# Side-chain recognition between a minibinder and HPr

The target is the bacterial phosphocarrier protein HPr.

Target sequence: MVKRRVDTLQRYNPVPISMLINTANSFACDIFVECGKNKVNAKNYDEMKRNLVTQYGHLLFYFNGVDEDDAGKKIEQMFLP

Starting minibinder sequence: SVARYKREIKRLHNADSYNGLSRLAKILVIRLHRATKNFGEDSKPAKDLKALALEAHQIVMHMPMP

Predicted complex (target, then binder):
Amino acid sequence: MVKRRVDTLQRYNPVPISMLINTANSFACDIFVECGKNKVNAKNYDEMKRNLVTQYGHLLFYFNGVDEDDAGKKIEQMFLP
Amino acid sequence: SVARYKREIKRLHNADSYNGLSRLAKILVIRLHRATKNFGEDSKPAKDLKALALEAHQIVMHMPMP
């Protein structure tokens, strides 16, 4: 299992939620994202649209599966300038 | 001022202006980075700008892209 923390305000432009979900779905591993105490399945469009919050300025991603390292690197890159 | 930015965020959100709100979100982050560098992340200007930037980013992140 890989954990990656991203700063949501490091980029000037917000990452679109649809792009994040689509990227998550391109990997085989389980991907969960957490802000505060709320843990959301990053591959589930309804959960992400309803339950993902960014009010703390960071997100904590959890990757568990065969491609967890590749998924972690790709998702982390989405939040870099 | 904070009040001016809050009114503009609300106006652009009510108008469903993805491009306008994305531009405002970018401006707020630029100003946040400057305020953090100049006054520190714990300063009132940096804290105020961070709250505004988070509000704008949250809204844009959940808007459908044009």
């Amino acid at each position: 299992m890989v954990k990656r923390r991203v700063d949501t305000l490091q980029r000037y432009n917000p990452v679109p939620i649809s792009m994040l979900i689509n990227t998550a779905n391109s990997f085989a591993c389980d991907i969960f994202v957490e802000c505060g105490k709320n843990k959301v399945n990053a591959k589930n469009y309804d959960e992400m649209k309803r339950n993902l919050v960014t009010q703390y300025g960071h997100l904590l991603f959890y990757f568990n599966g065969v491609d967890e390292d590749d998924a972690g690197k790709k998702i982390e890159q989405m939040f870099l300038p | 001022s904070v009040a001016r930015y809050k009114r503009e965020i609300k106006r652009l959100h009510n108008a469903d202006s993805y491009n306008g709100l994305s531009r405002l979100a970018k401006i707020l982050v630029i100003r946040l980075h400057r305020a953090t560098k100049n006054f520190g992340e714990d300063s009132k200007p940096a804290k105020d700008l961070k709250a505004l930037a988070l509000e704008a980013h949250q809204i844009v992140m959940h808007m459908p892209m044009p």

All structures and binding effects described here are computed estimates, which only experiments could confirm.

## 1. Binder position 57

Per the model, binding after H to Q at position 57 moves downward relative to the starting design. Histidine hydrogen-bonds to the target backbone at T8 and Y12 and rests against target L9 and P14. Glutamine engages only T8, and a new contact from binder K50 comes with losses at binder A25 and A53. In these surroundings, the ring appears to bridge the target loop better. The starting design remains the running best.

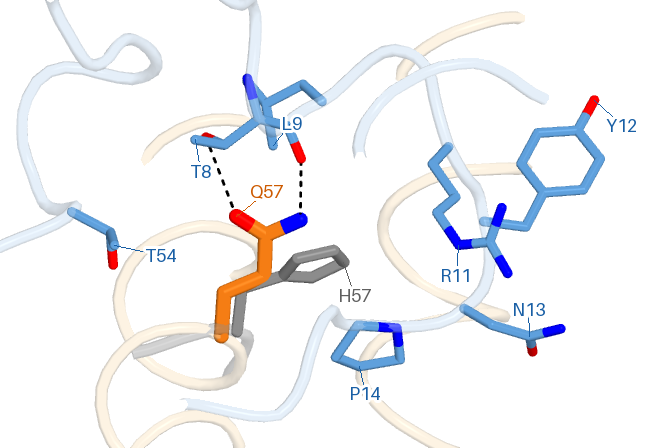
H to Q at position 57, with the old side chain gray, the new one orange, and target residues including T8, L9, Y12 and P14 blue. In every panel, a dashed line is a polar contact in that particular model; only those that persist from model to model count as bonds in the text.

## 2. Binder position 29

If V to S at position 29 is introduced, the predicted verdict for binding is impairment. Both residues touch target Y12 from helix 2, but small, polar serine probably covers the aromatic ring less well. Hydrogen bonds from binder H33 and Q58 to the target backbone at L9 and T54, respectively, also disappear. Valine stays.

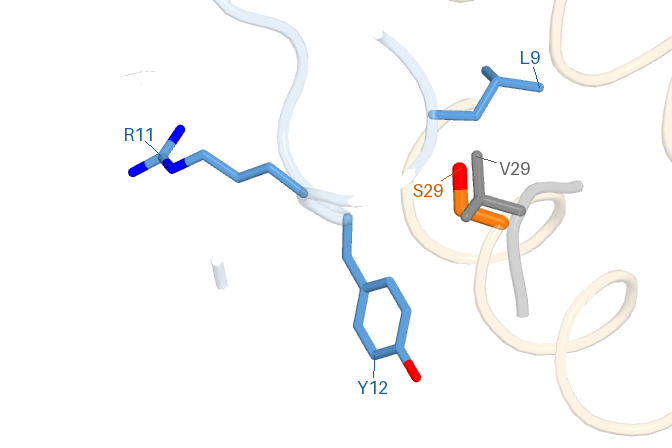
V to S at position 29, beside target L9, R11 and Y12.

## 3. Binder position 33

Predicted affinity for the candidate with H to R at position 33 goes up. From helix 2, arginine preserves histidine's hydrogen bond to the backbone of target L9 and its contact with target Y12. It adds hydrogen bonds to Y12 and the backbone of target Q10, while binder A25 loosens from target P14. Greater reach and a donor-rich tip plausibly explain the gain. This candidate becomes the running best.

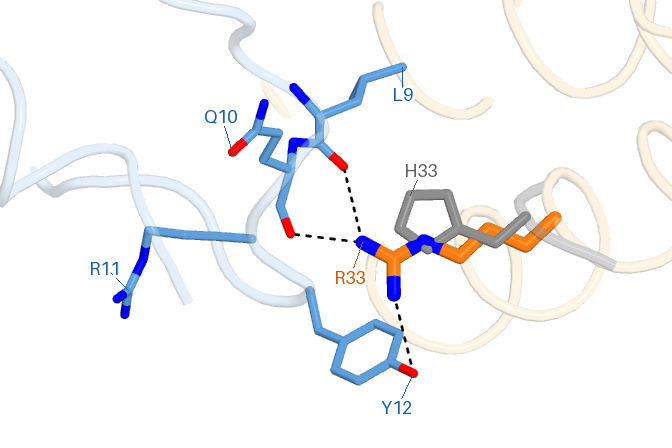
H to R at position 33, beside target L9, Q10, R11 and Y12.

## 4. Binder position 25

Introducing A to H at position 25 raises the binder's predicted affinity. Alanine, on helix 2, only grazes target Y12 and P14, whereas histidine lies against both and hydrogen-bonds to the Y12 backbone. Binder H57 gives up its own bond to that backbone and gains one to target T54, and binder R33 loses its bond to target L9. The new ring seems to fill unused space with a suitably polar group, and it joins R33 in the running best.

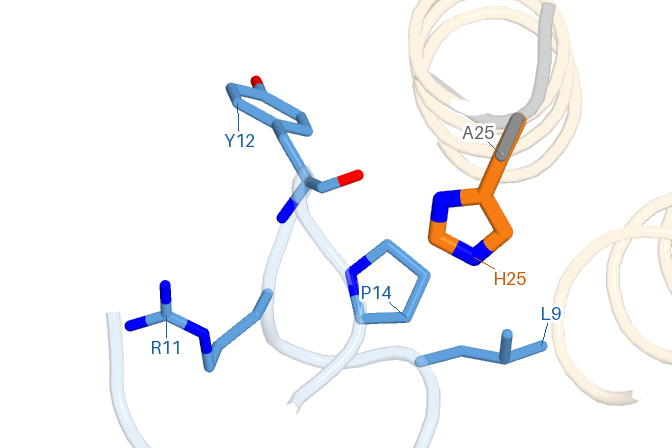
A to H at position 25, near target Y12 and P14.

## 5. Binder positions 18, 54 and 61

When Y to Q at position 18, L to Y at position 54 and M to H at position 61 are modeled, the complex is greatly destabilized. Binder Y18 is peripheral, but on helix 3, L54 meets target L9, Q55 and G57, and M61 meets target I17 and L52. Disturbing these nonpolar side chains may be costly, although the candidate cannot be placed reliably and no single mutation can be blamed. None is kept.

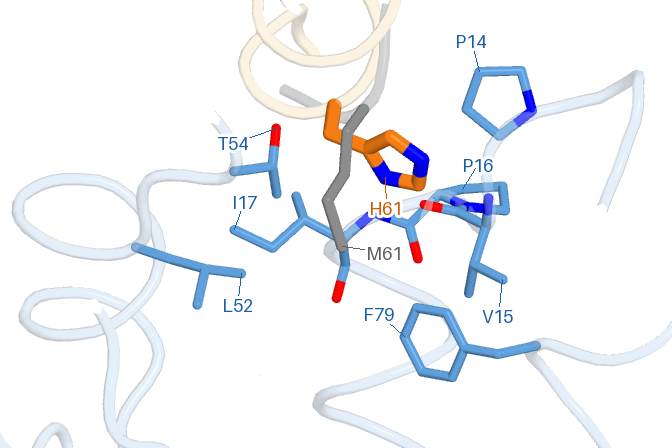
M to H at position 61, overlaid on the earlier design's pose, near target V15, I17 and L52.

## 6. Binder position 53

With A to W at position 53, interaction with the target is predicted to be disfavoured. Alanine, on helix 3, touches only target L9, while tryptophan also reaches target T8, T54, Q55 and Y56. However, binder L54 loses target L9, and binder R33 lets go of target Y12 while regaining the L9 backbone. The bulky ring apparently displaces better interactions than it supplies, so alanine stays.

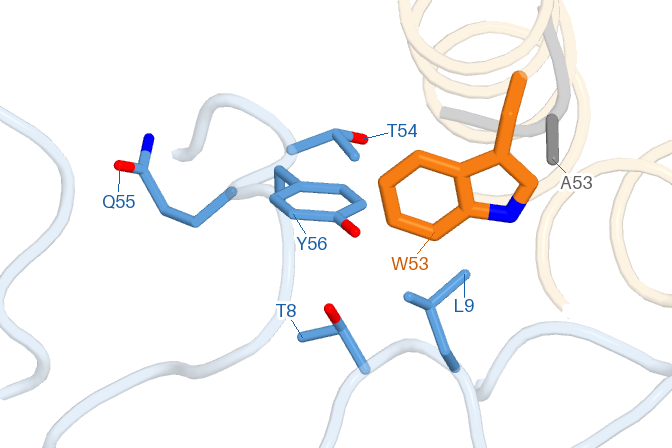
A to W at position 53, among target T8, L9, T54, Q55 and Y56.

## 7. Binder position 54

Per the model, binding after L to H at position 54 moves sharply downward relative to the running best. Leucine fits against target L9, Q55 and G57, a site that may suit a branched hydrocarbon better than a polar ring. No dependable bound structure emerges to show what histidine does instead. Leucine is retained.

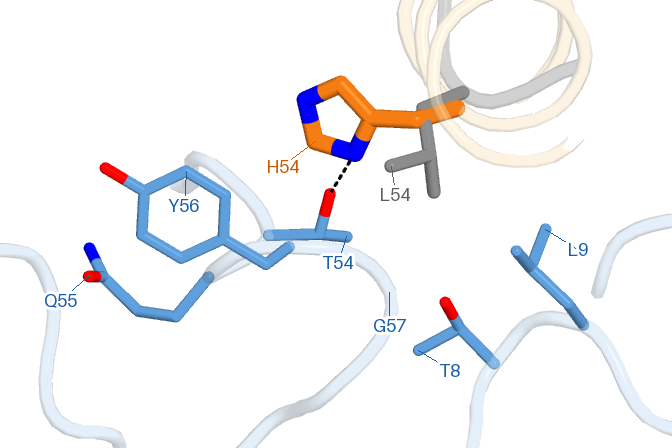
L to H at position 54, beside target L9, Q55 and G57.

## 8. Binder positions 33, 50 and 54

If R to W at position 33, K to V at position 50 and L to T at position 54 are introduced, the predicted verdict is severe impairment. The mutations remove the arginine that bonds to target Q10 and Y12 and shorten the side chains near target L9. Either change could matter, but the new contacts are too uncertain to tell. The running best is unchanged.

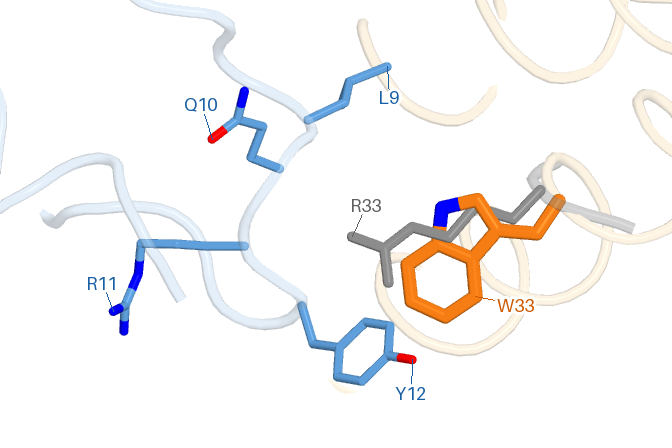
R to W at position 33, overlaid on the earlier design's pose, near target Q10 and Y12.

## 9. Binder positions 26, 33 and 61

Predicted affinity for the candidate with K to W at position 26, R to I at position 33 and M to N at position 61 goes down steeply. In the running best, K26 and R33 both touch target Y12, and M61 lies against target I17 and L52. Isoleucine cannot reproduce arginine's hydrogen bonds, and asparagine offers little nonpolar surface. Without a trustworthy structure, these remain only possible causes. The candidate is dropped.

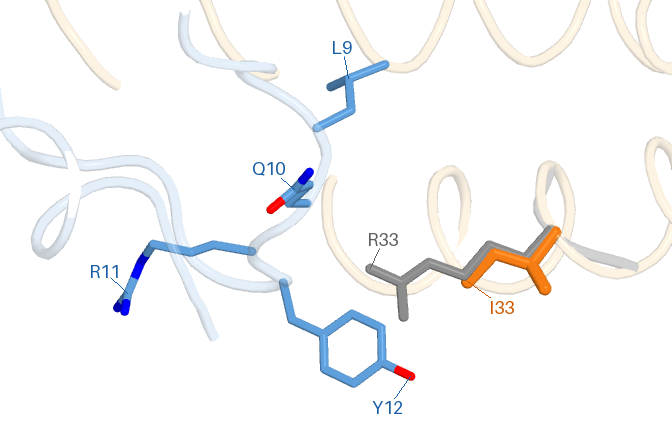
R to I at position 33, overlaid on the earlier design's pose, near target L9, Q10 and Y12.

## 10. Binder positions 25, 26 and 33

Introducing H to F at position 25, K to E at position 26 and R to H at position 33 greatly lowers predicted affinity. Phenylalanine spreads over more of the target loop but cannot bond to its backbone at Y12, and glutamate scarcely reaches that tyrosine. Histidine bonds to target L9 and Y12 but not Q10, while binder H57 loses its bond to target T8. Wider packing seems a poor substitute for these backbone bonds, though the effects cannot be separated. Nothing is carried forward.

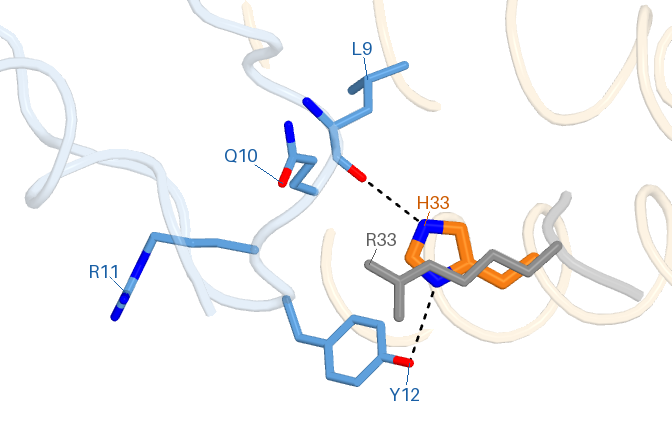
R to H at position 33, beside target L9, Q10 and Y12.

## 11. Binder positions 29, 33 and 53

When V to F at position 29, R to S at position 33 and A to R at position 53 are modeled, the complex is strongly destabilized. Large residues replace the compact ones touching target Y12 and L9, and serine lacks arginine's reach toward target Q10. Crowding and lost hydrogen bonds are plausible, but the model settles on no reliable arrangement. The running best stands.

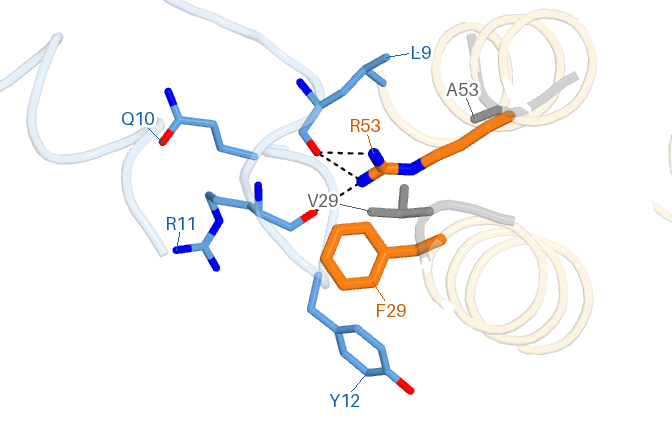
V to F at position 29 and A to R at position 53, near target L9 and Y12.

## 12. Binder positions 57, 58 and 62

With H to I at position 57, Q to N at position 58 and H to W at position 62, the predicted interaction is heavily disfavoured. Along helix 3, isoleucine forfeits hydrogen bonds to target T8 and T54, and the shorter asparagine keeps only the bond to the T54 backbone. Tryptophan adds contact with target Y45 and M48 but loses the backbone bonds to target K49 and L52. Thinning this polar network probably outweighs the added surface, and the mutations are discarded.

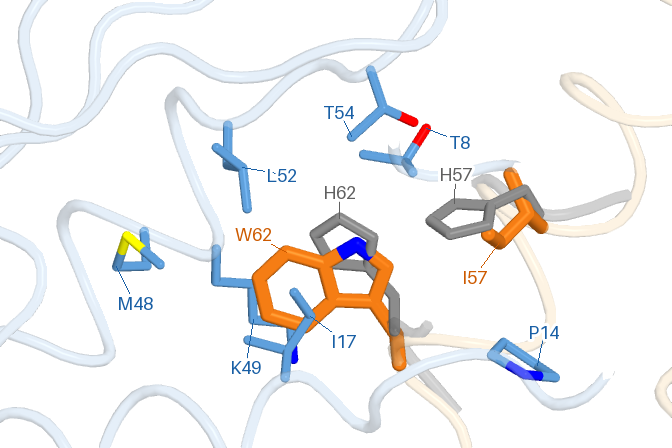
H to W at position 62 and H to I at position 57, with target T8, P14, K49, L52 and T54.

## 13. Binder position 33

Modeled binding after R to I at position 33 moves downward relative to the running best. Isoleucine merely brushes target Y12, and the hydrogen bonds to Y12 and the backbone of target Q10 vanish. Because other contacts hold steady, this comparison points directly to the value of arginine's length and polar tip. Arginine stays.

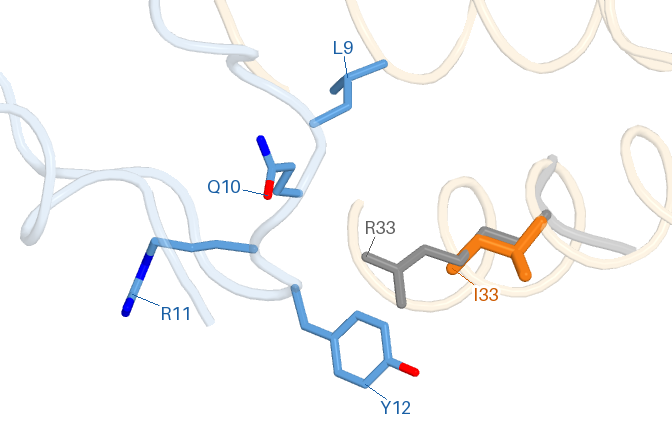
R to I at position 33, beside target Q10, R11 and Y12.

## 14. Binder position 50

If K to F at position 50 is introduced, the computed verdict for binding is a large impairment. Lysine, on helix 3, makes only glancing contact with target L9, and the candidate has no well-defined bound position. The contacts do not explain so large a loss. Lysine is kept.

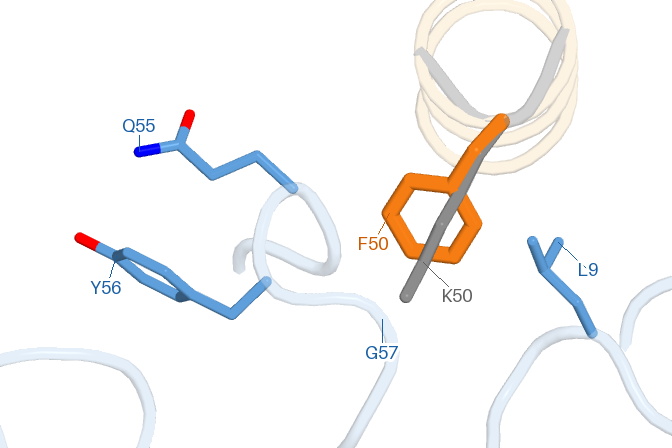
K to F at position 50, overlaid on the earlier design's pose, near target L9, Q55, Y56 and G57.

## 15. Binder positions 22, 29 and 57

Predicted affinity for the candidate with S to V at position 22, V to I at position 29 and H to Q at position 57 goes up. Where serine only skims target Y12, valine meets target N13. Isoleucine keeps target Y12 and extends to L9. Glutamine gives up histidine's packing with target L9 and T54, but preserves hydrogen bonds to T54 and the backbone of target T8, and adds one to the T8 side chain.

Elsewhere, binder K50 replaces A53 against target L9, binder M61 shifts its packing from target I17 to V15 and T54, and binder Q58 loses its bond to the T54 side chain. Glutamine at 57 is unfavourable alone in the starting design, so its new neighbours may support it or simply outweigh its cost. The mutations enter the running best together.

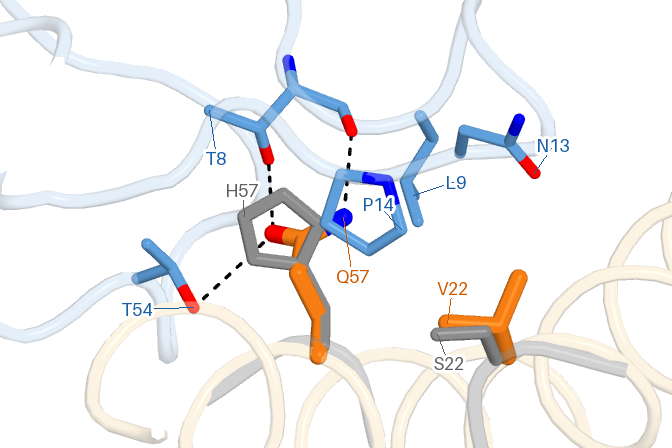
H to Q at position 57 and S to V at position 22, with target T8, N13, P14 and T54.

## 16. Binder position 26

Introducing K to F at position 26 lowers predicted affinity. Both side chains lean on target Y12 from helix 2, so the ring gains no new partner, and binder V22 loses target N13. Lysine's flexible hydrocarbon stem may already be a better fit for the tyrosine, and it stays.

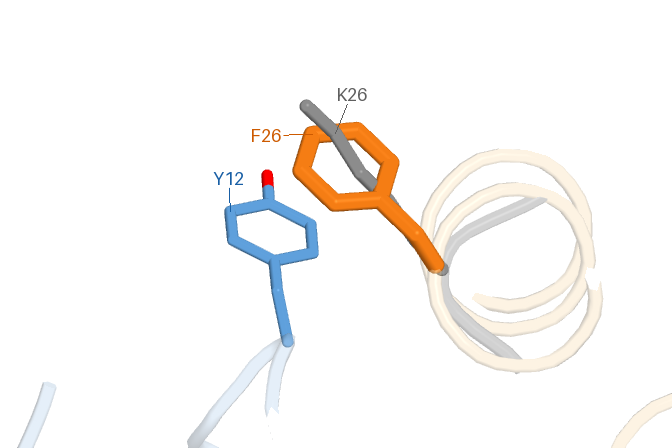
K to F at position 26, beside target Y12.

## 17. Binder position 54

When L to H at position 54 is modeled in the current running best, the complex is again greatly destabilized. This time histidine's contacts are defined: it retains target L9, Q55 and G57, adds T54, and hydrogen-bonds to the target backbone at T54 and G57. These contacts alone do not explain the loss, though burying a polar ring may cost more than the bonds repay. Leucine remains.

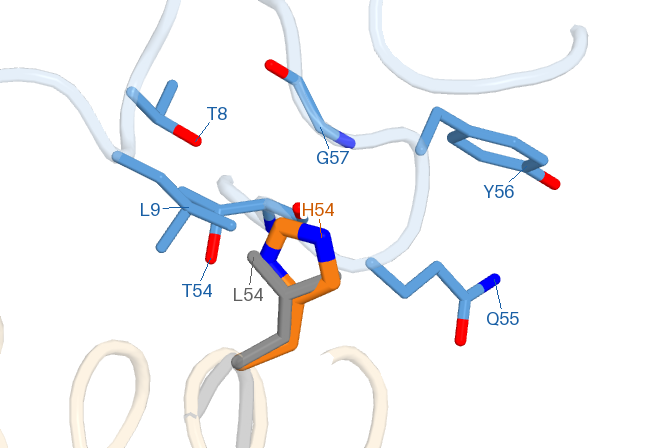
L to H at position 54, among target L9, T54, Q55 and G57.

## 18. Binder positions 54, 57 and 61

With L to M at position 54, Q to L at position 57 and M to L at position 61, the modeled interaction is strongly disfavoured. Binder M54 keeps leucine's partners and adds target Y56. Binder L57 loses the hydrogen bonds to target T8 and T54, and binder L61, though touching target I17 and L52, loses the main-chain bond to I17. The missing polar links are a likely cause, but no mutation is isolated. The candidate is set aside.

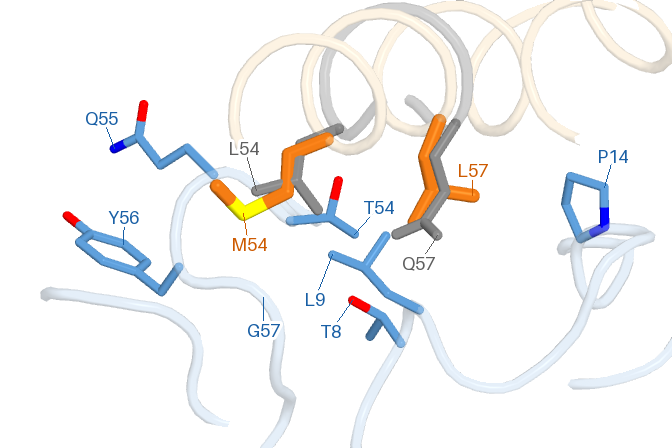
L to M at position 54 and Q to L at position 57, near target T8, L9, T54 and Y56.

## 19. Binder position 30

Per the model, binding after I to W at position 30 moves downward. Isoleucine sits against target Y12 from helix 2, whereas tryptophan hardly engages it, and binder V22 loses target N13. The larger ring probably cannot settle into the same space. Isoleucine is retained.

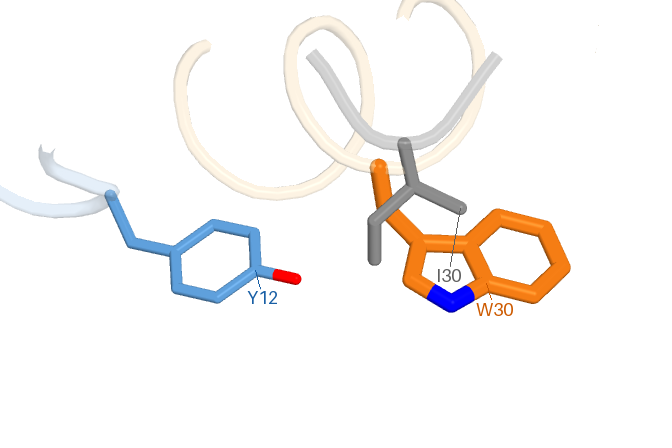
I to W at position 30, beside target Y12.

## The resulting design

Candidate 15 is the best overall, with predicted binding far better than at the start and a confidently modeled interface. It carries S to V at position 22, A to H at position 25, V to I at position 29, H to R at position 33 and H to Q at position 57.

Final sequence: SVARYKREIKRLHNADSYNGLVRLHKILIIRLRRATKNFGEDSKPAKDLKALALEAQQIVMHMPMP

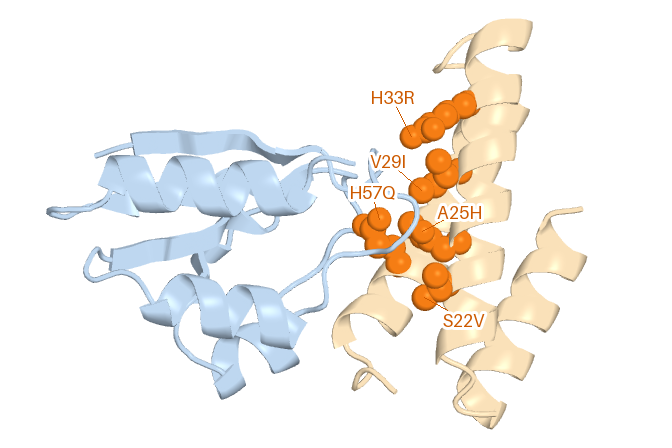
The whole final complex, with the target pale blue, the binder pale orange and the side chains that differ from the start as orange spheres.

## What HPr asks of a binder

On helix 2, the predictions favour surrounding target Y12 while bonding to the backbone of its loop. Binder H25 and R33 supply the hydrogen bonds, and each helps as a single mutation. Aliphatic residues at 29 and 30 and lysine at 26 provide the packing. Valine at 22 reaches target N13, although its separate value is unknown.

On helix 3, they favour leucine at 54 against target L9, a small residue at 53 and lysine over phenylalanine at 50. Polar side chains at 57, 58 and 62 bond to the target backbone at T8, K49, L52 and T54, while methionine at 61 combines packing with a main-chain bond to target I17. Support for these last positions comes mostly from combined mutations.

The predictions argue against serine at 29, histidine at 54, bulky aromatics at 26, 30, 50 or 53, and exchanging backbone-binding side chains for nonpolar ones. On this loop-rich surface, they favour close fit and well-placed hydrogen bonds over added bulk.